The target is a type II toxin-antitoxin system RelE/ParE family toxin from Dyadobacter.

Target sequence: MARINWSEEARQDLDTIFLRLNSESLSYSKKWINDVFSKIELLEKFPNMGRTVPETRLTSIREILVGKYRVIYNVAKNNVIEIMAIRHSLRPLSEF

Starting nanobody binder, numbered sequentially along the chain: DVQLVESGGGLVQAGGSLRLSCAASGFTIIDYIMYWGRQAPGKGREWVSGIARGTDYTAYASSVKGRFTISRDNAKNTLYLQMNNLKPEDTALYYCARLTLTVENGLSEYWGQGTQVTVSS

Computed backbone of the complex, before any changes:
């Protein structure tokens, strides 16, 4: 199974999004965070399950959706998955 | 030993202010998401405020936004809740919590024992 590495940016994104969702609904925020980790667990088994991110033009940069958020990751060498960022699905990656 | 000890509660009149403290030991608070929550008699637990690990990003429940401020003092390993313009509806047992988010264990919460805040009209 692949090893998961979180970038500093992605970890900060996770915290910020989780806390923002808490202010709207604690039950939804807990569901969302559990869904994030459930899908990350699937990535360990299926690194290429996400779709490619066309804006990057790199086949190793992929995304999965969790709620309204895109989890952007890189399938790196040595069986490593790098979680790079988490972005709202309605925001363009030009700011990435 | 992981320990969270809340203090600073008490009786205060509506419109008044209190500052709650949560002294942490056995871990470094900047490395975790930290919460304040509250529970009024006969009601479920309510999330009040949170602060992100490693940064100053803060969030608040709508019922307290603009009146309460979460902060931390990393040198004292202590979390604070400044409560202004208190209302009788704020009467509750207030407790802090440490959150752990890991791939192995998912979301895990450790709660303190609480400090009572009573707001009289």
């Amino acid at each position: 199974m692949a090893r998961i590495n979180w970038s500093e940016e992605a970890r900060q994104d996770l915290d910020t999004i989780f806390l923002r969702l808490n202010s709207e609904s604690l039950s939804y925020s807990k569901k969302w965070i559990n869904d994030v980790f459930s899908k990350i667990e699937l990535l360990e088994k299926f690194p290429n399950m996400g779709r490619t991110v066309p804006e990057t033009r790199l086949t190793s940069i992929r995304e999965i959706l969790v709620g309204k958020y895109r989890v952007i990751y890189n399938v790196a060498k040595n069986n490593v998955i790098e979680i790079m960022a988490i972005r709202h699905s309605l925001r363009p990656l030009s700011e990435f | 030993d992981v320990q969270l000890v809340e203090s600073g509660g008490g009786l205060v009149q509506a419109g008044g202010s209190l500052r709650l403290s949560c002294a942490a030991s056995g871990f470094t608070i900047i490395d975790y998401i930290m919460y304040w929550g509250r529970q009024a008699p006969g009601k479920g637990r309510e999330w009040v405020s949170g602060i992100a690990r490693g940064t100053d990003y803060t969030a608040y429940a709508s019922s307290v936004k603009g009146r309460f401020t979460i902060s931390r003092d990393n040198a004292k390993n202590t979390l604070y809740l400044q409560m202004n313009n208190l209302k009788p509806e704020d009467t509750a047992l207030y407790y802090c919590a440490r959150l752990t988010l890991t791939v192995e264990n998912g979301l895990s919460e450790y709660w303190g024992q609480g400090t009572q805040v009573t707001v009289s009209s």

All structures and binding outcomes here are computed predictions, and none has been measured.

## Round 1: Y57F

Binder Y57, in CDR2, rests against target T16 and L19. What happens when Y57F removes its hydroxyl?

Result: The ranking is about the same, so the starting sequence remains the working design. F57 keeps both contacts and adds target R20, suggesting that the hydroxyl is dispensable.

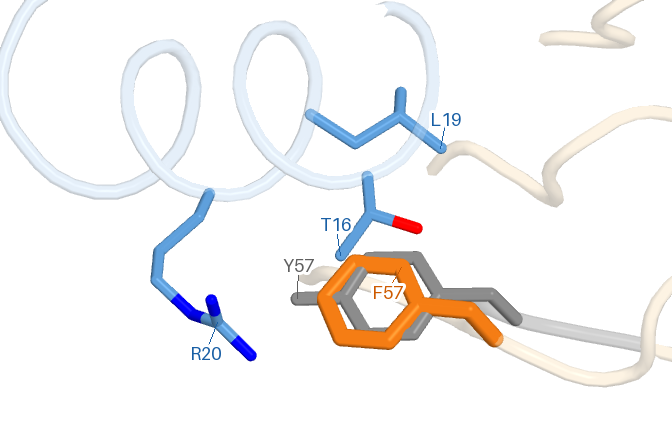
Y57F beside target T16, L19 and R20, with the old side chain gray, the new one orange and target residues blue. Only one of the repeated predictions is pictured each time, with dashes for its possible hydrogen bonds; the text counts only contacts that most of the models share.

## Round 2: Y57F and L107V

Binder L107, in CDR3, lies against target F18, K30 and I33. How does L107V fare together with Y57F?

Result: The pair ranks better, and both changes enter the working design. V107 keeps the same partners, while binder V103 gains target E41 and binder W47 loses target L26. Since Y57F alone is neutral, the gain probably comes from the compact valine, perhaps in concert with F57.

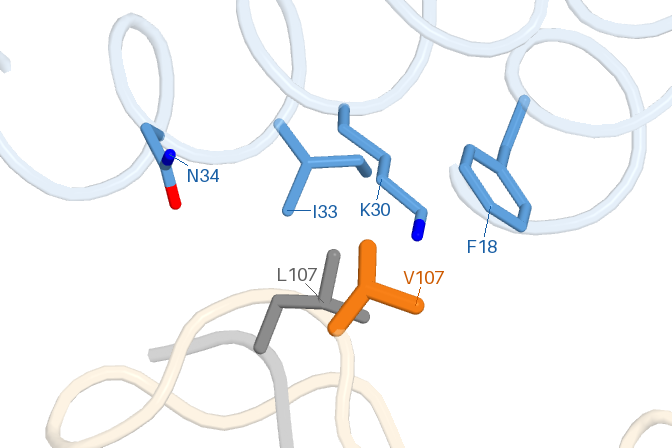
L107V beside target F18, K30, I33 and N34.

## Round 3: I33L

The binder's own I33, in CDR1, touches target D15 and F18. Does moving its branch point with I33L matter?

Result: The change is predicted to weaken binding and is dropped. L33 adds target L19, but binder Y35 loses its contact with target F18 and its hydrogen bond to target N22. Leucine's shape may disturb this neighbor.

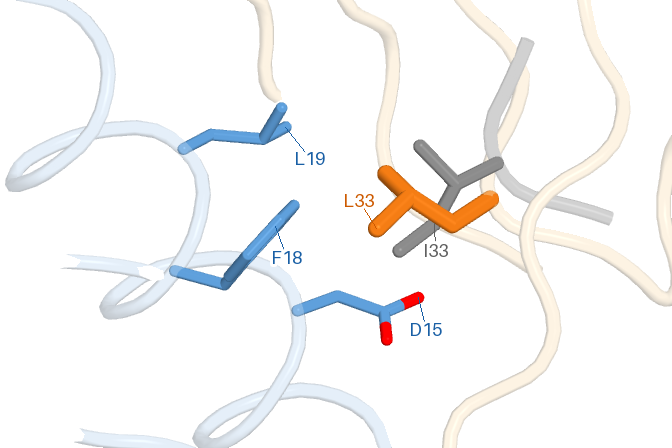
Binder I33L near target D15, F18 and L19.

## Round 4: I33L and V107I

Binder I33 meets target D15 and F18, and binder V107 meets target F18, K30 and I33. What does combining I33L with V107I do?

Result: The calculation disfavors the pair, and neither is kept. L33 again reaches target L19, I107 loses target F18, and binder Y35 again loses both interactions. I33L could explain the decline by itself, leaving the role of V107I unclear.

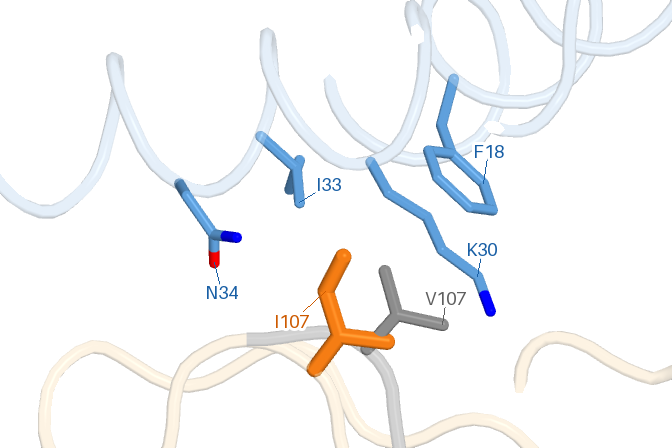
V107I among target F18, K30, I33 and N34.

## Round 5: T102I and V107I

In CDR3, binder T102 only grazes target F37, while V107 sits against target F18, K30 and I33. What follows from T102I with V107I?

Result: This variant ranks far worse and is discarded. I102 reaches target W6, R11, L14 and F37, but I107 retains only target I33, and binder Y35 loses target F18 and N22. The added bulk may shift the binder away from F18, though neither change is isolated.

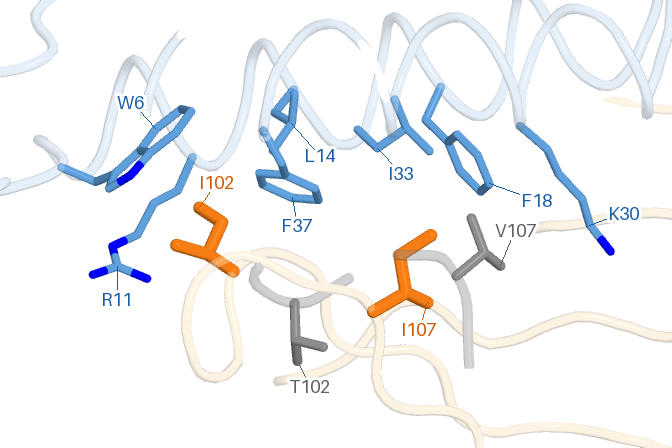
T102I and V107I with target W6, R11, L14, F18, K30, I33 and F37.

## Round 6: F57Q and V107I

Binder F57 covers target T16, L19 and R20, and V107 contacts target F18, K30 and I33. How does the complex respond to F57Q plus V107I?

Result: The pair is predicted to destabilize it greatly and is dropped. No reliable binding arrangement emerges, so contacts cannot explain the result. Losing the aromatic ring is one possible cause, but V107I may contribute.

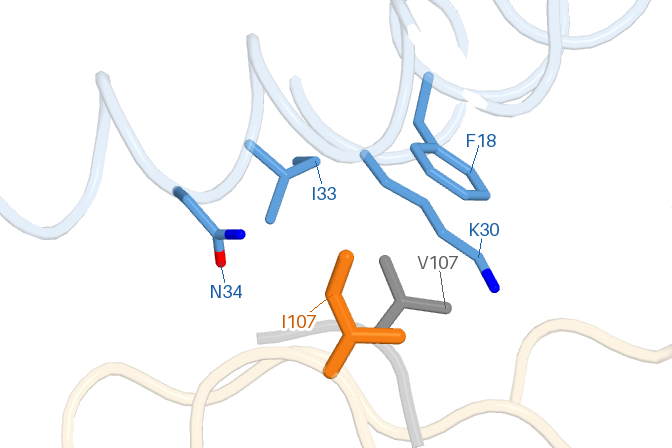
V107I near target F18, K30, I33 and N34.

## Round 7: I33R and A52F

Binder I33 contacts target D15 and F18, while A52 in CDR2 just brushes target D15 and L19. What do I33R and A52F do together?

Result: They are strongly disfavored by the calculation, and neither is kept. The binder cannot be placed with confidence. Two large side chains may crowd the area around target D15, even though arginine complements its charge.

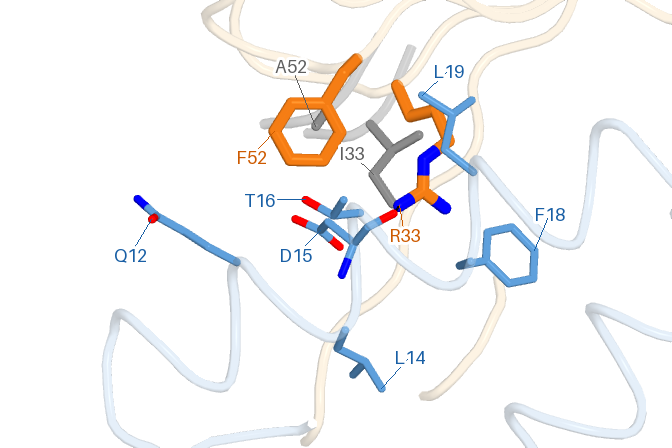
Binder I33R and A52F around target D15, F18 and L19.

## Round 8: V103M

Binder V103, in CDR3, leans on target F37 and E41. What is the effect of lengthening it with V103M?

Result: Predicted binding is essentially unchanged, and valine stays. M103 keeps both partners and adds target I40, a gain perhaps offset by the cost of ordering a flexible side chain.

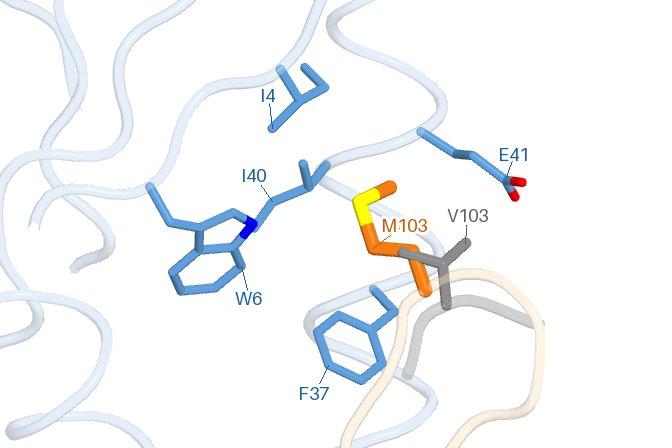
V103M near target F37, I40 and E41.

## Round 9: T58A and V103I

Binder T58, in CDR2, has no consistent target contact, whereas V103 touches target F37 and E41. How do T58A and V103I fare?

Result: Together they are predicted to stabilize the complex, and both join the working design. A58 makes no steady contact either, and I103 keeps valine's partners. Binder W47 and R53 now rest on target L26 and R11, respectively. Isoleucine may fill its site more fully, but an indirect effect of A58 is also possible.

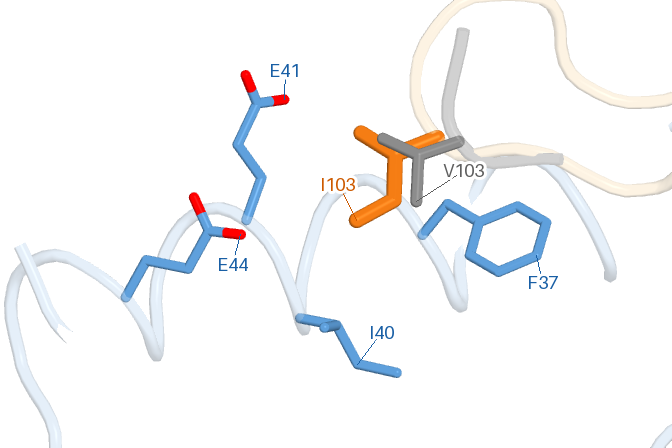
V103I beside target F37, I40, E41 and E44.

## Round 10: T102S

Binder T102 makes only glancing contact with target F37. Does removing its methyl group with T102S matter?

Result: The ranking hardly moves, so T102 stays. Serine also just skims F37, suggesting that the methyl contributes little.

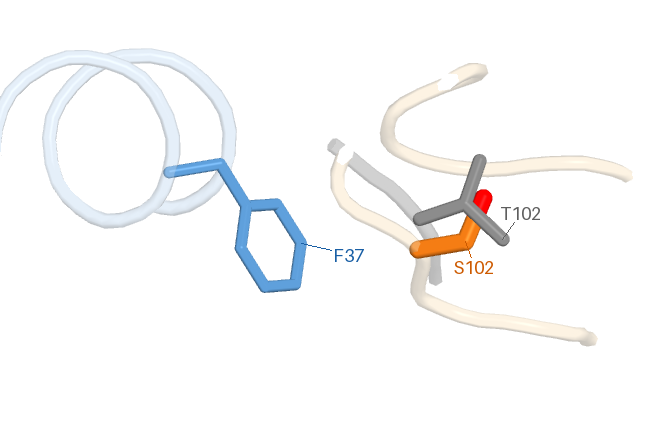
T102S next to target F37.

## Round 11: I51W and I103Q

Binder I51, in CDR2, scarcely reaches target L19, while I103 lies on target F37 and E41. What comes of I51W with I103Q?

Result: Binding is predicted to weaken sharply, and both are discarded. W51 still only brushes L19. Q103 touches F37 and hydrogen bonds to its backbone but loses E41. Binder I33 and Y35 lose target F18, and the Y35 hydrogen bond to target N22 disappears. Tryptophan's bulk, glutamine's polarity or both could be responsible.

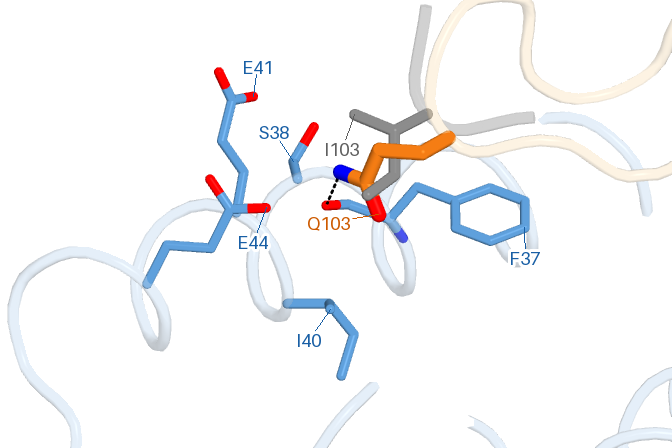
I103Q near target F37, S38, I40, E41 and E44.

## Round 12: F57D

The ring of binder F57 spans target T16, L19 and R20. What happens when F57D puts a negative charge there?

Result: The design ranks far worse, with no dependable model of the complex, and F57 stays. A short, charged aspartate probably cannot replace a ring against nonpolar L19, even with positive R20 nearby.

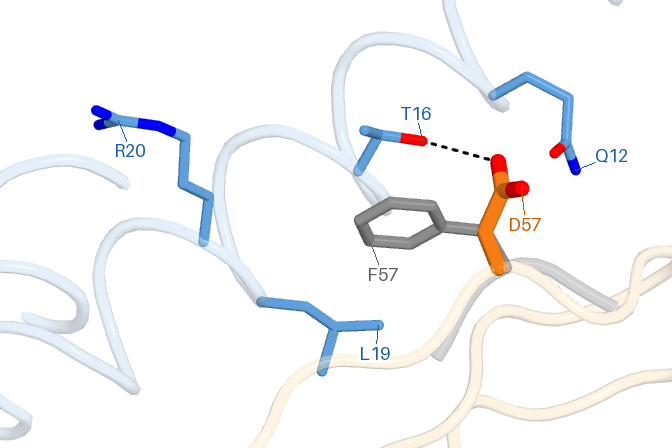
F57D with target Q12, T16, L19 and R20.

## Round 13: L99V

Binder L99, in CDR3, presses against target F18. How does shortening it with L99V turn out?

Result: The calculation favors the change, which enters the working design. V99 only grazes F18, while binder L101 gains target I33. A smaller residue may let the loop settle more comfortably.

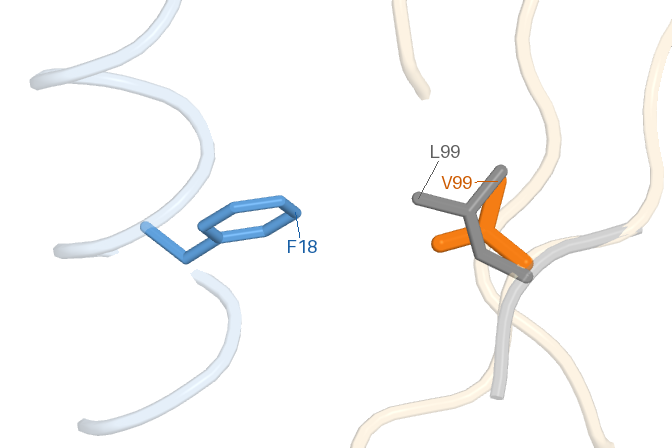
L99V beside target F18.

## Round 14: I51F

Binder I51 has only marginal contact with target L19. What does adding a ring with I51F do?

Result: The calculation shows no real preference, and I51 remains. F51 is just as marginal to L19, so its ring seems to add little to the interface.

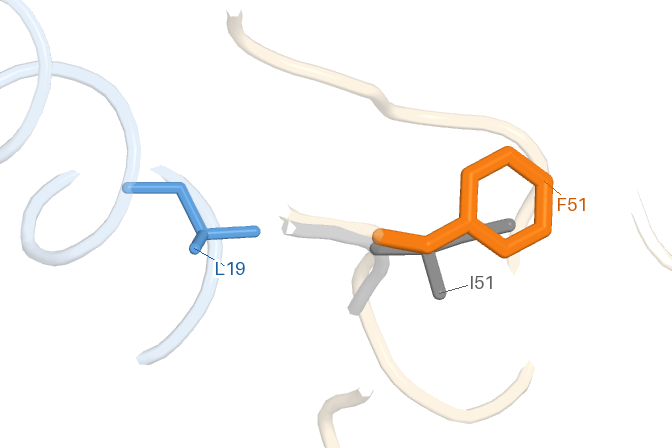
I51F near target L19.

## Round 15: T55S and G106K

Binder T55, in CDR2, touches target Q12, and G106 in CDR3 skims target I33 and N34. What is the effect of T55S with G106K?

Result: Predicted stability is about the same, and neither is adopted. S55 loses Q12, while K106 lies against target N34 and F37. The effects may cancel, or both may be small.

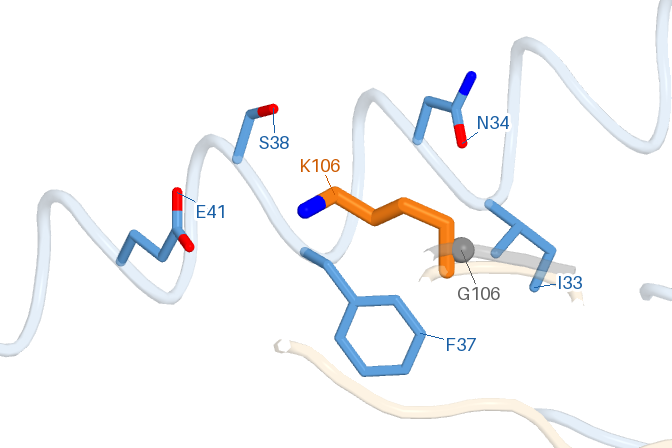
G106K near target I33, N34 and F37.

## Round 16: F57Y and T102S

Binder F57 contacts target T16, L19 and R20, and T102 brushes target F37. How does F57Y fare with T102S?

Result: The pair ranks about level with the working design, which stands. Y57 loses R20 but keeps T16 and L19, and S102 still grazes F37. Either aromatic ring appears to suit position 57.

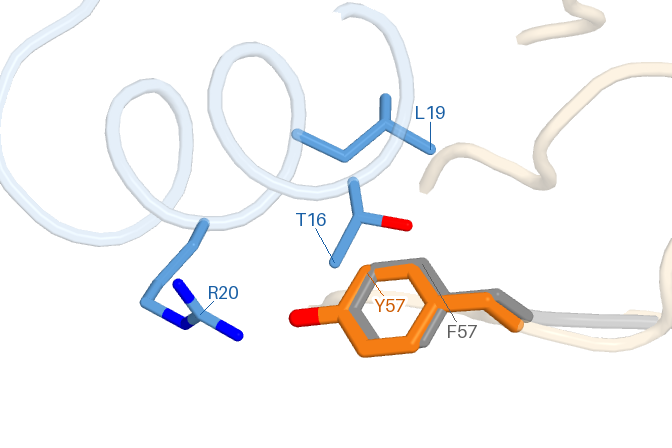
F57Y beside target T16, L19 and R20.

## Round 17: G54K and T102S

Binder G54, in CDR2, lacks a steady target partner, and T102 lightly touches target F37. What do G54K and T102S do?

Result: Little changes in predicted binding, and neither is kept. K54 only just reaches target E8, apparently forming no useful salt bridge, and S102 stays at the edge of F37.

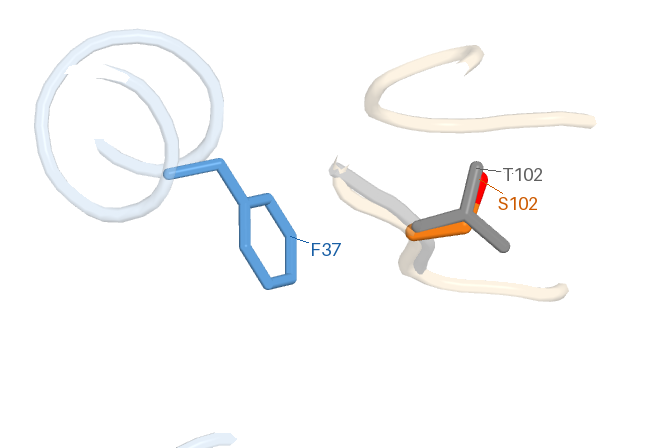
T102S beside target F37.

## What the target wants from a binder

The best design carries Y57F, T58A, L99V, V103I and L107V. It ranks far better than the start, and its interface is predicted with confidence.

Final sequence: DVQLVESGGGLVQAGGSLRLSCAASGFTIIDYIMYWGRQAPGKGREWVSGIARGTDFAAYASSVKGRFTISRDNAKNTLYLQMNNLKPEDTALYYCARVTLTIENGVSEYWGQGTQVTVSS

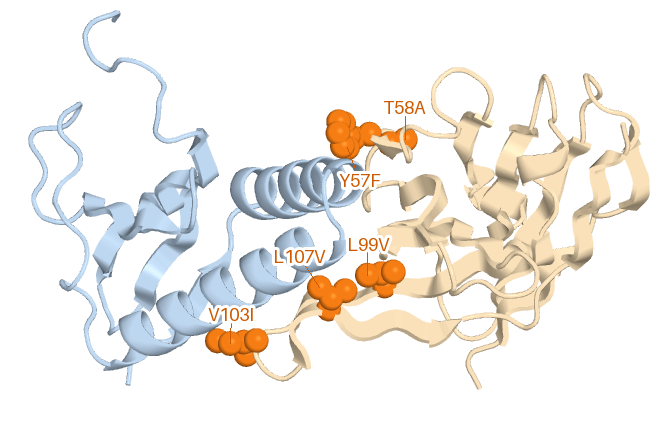
The final complex, with the target pale blue, the binder pale orange and side chains that differ from the start as orange spheres.

The predictions favor closely fitted nonpolar side chains against the target's helices. Binder I33, Y35, L101 and V107 surround target F18, with a small valine favored nearby at 99. Binder L101 and I103 cover target F37, and position 103 also accepts valine or methionine. Binder position 57 does best with an aromatic ring over target T16 and L19.

Binder Y35 also hydrogen bonds to target N22, framework W47 rests on target N22, S23 and L26, and R53 makes a backbone hydrogen bond with target D15. These binder residues and L101 are never varied, so their value is inferred from contacts.

The calculation disfavors leucine at binder position 33, aspartate at 57, and the pairs I33R with A52F and I51W with I103Q. Every variant containing V107I ranks worse, including those with T102I or F57Q, though it is never tried alone. Extra contacts do not reliably help, and every variant that parts binder Y35 from target F18 and N22 is predicted to weaken binding.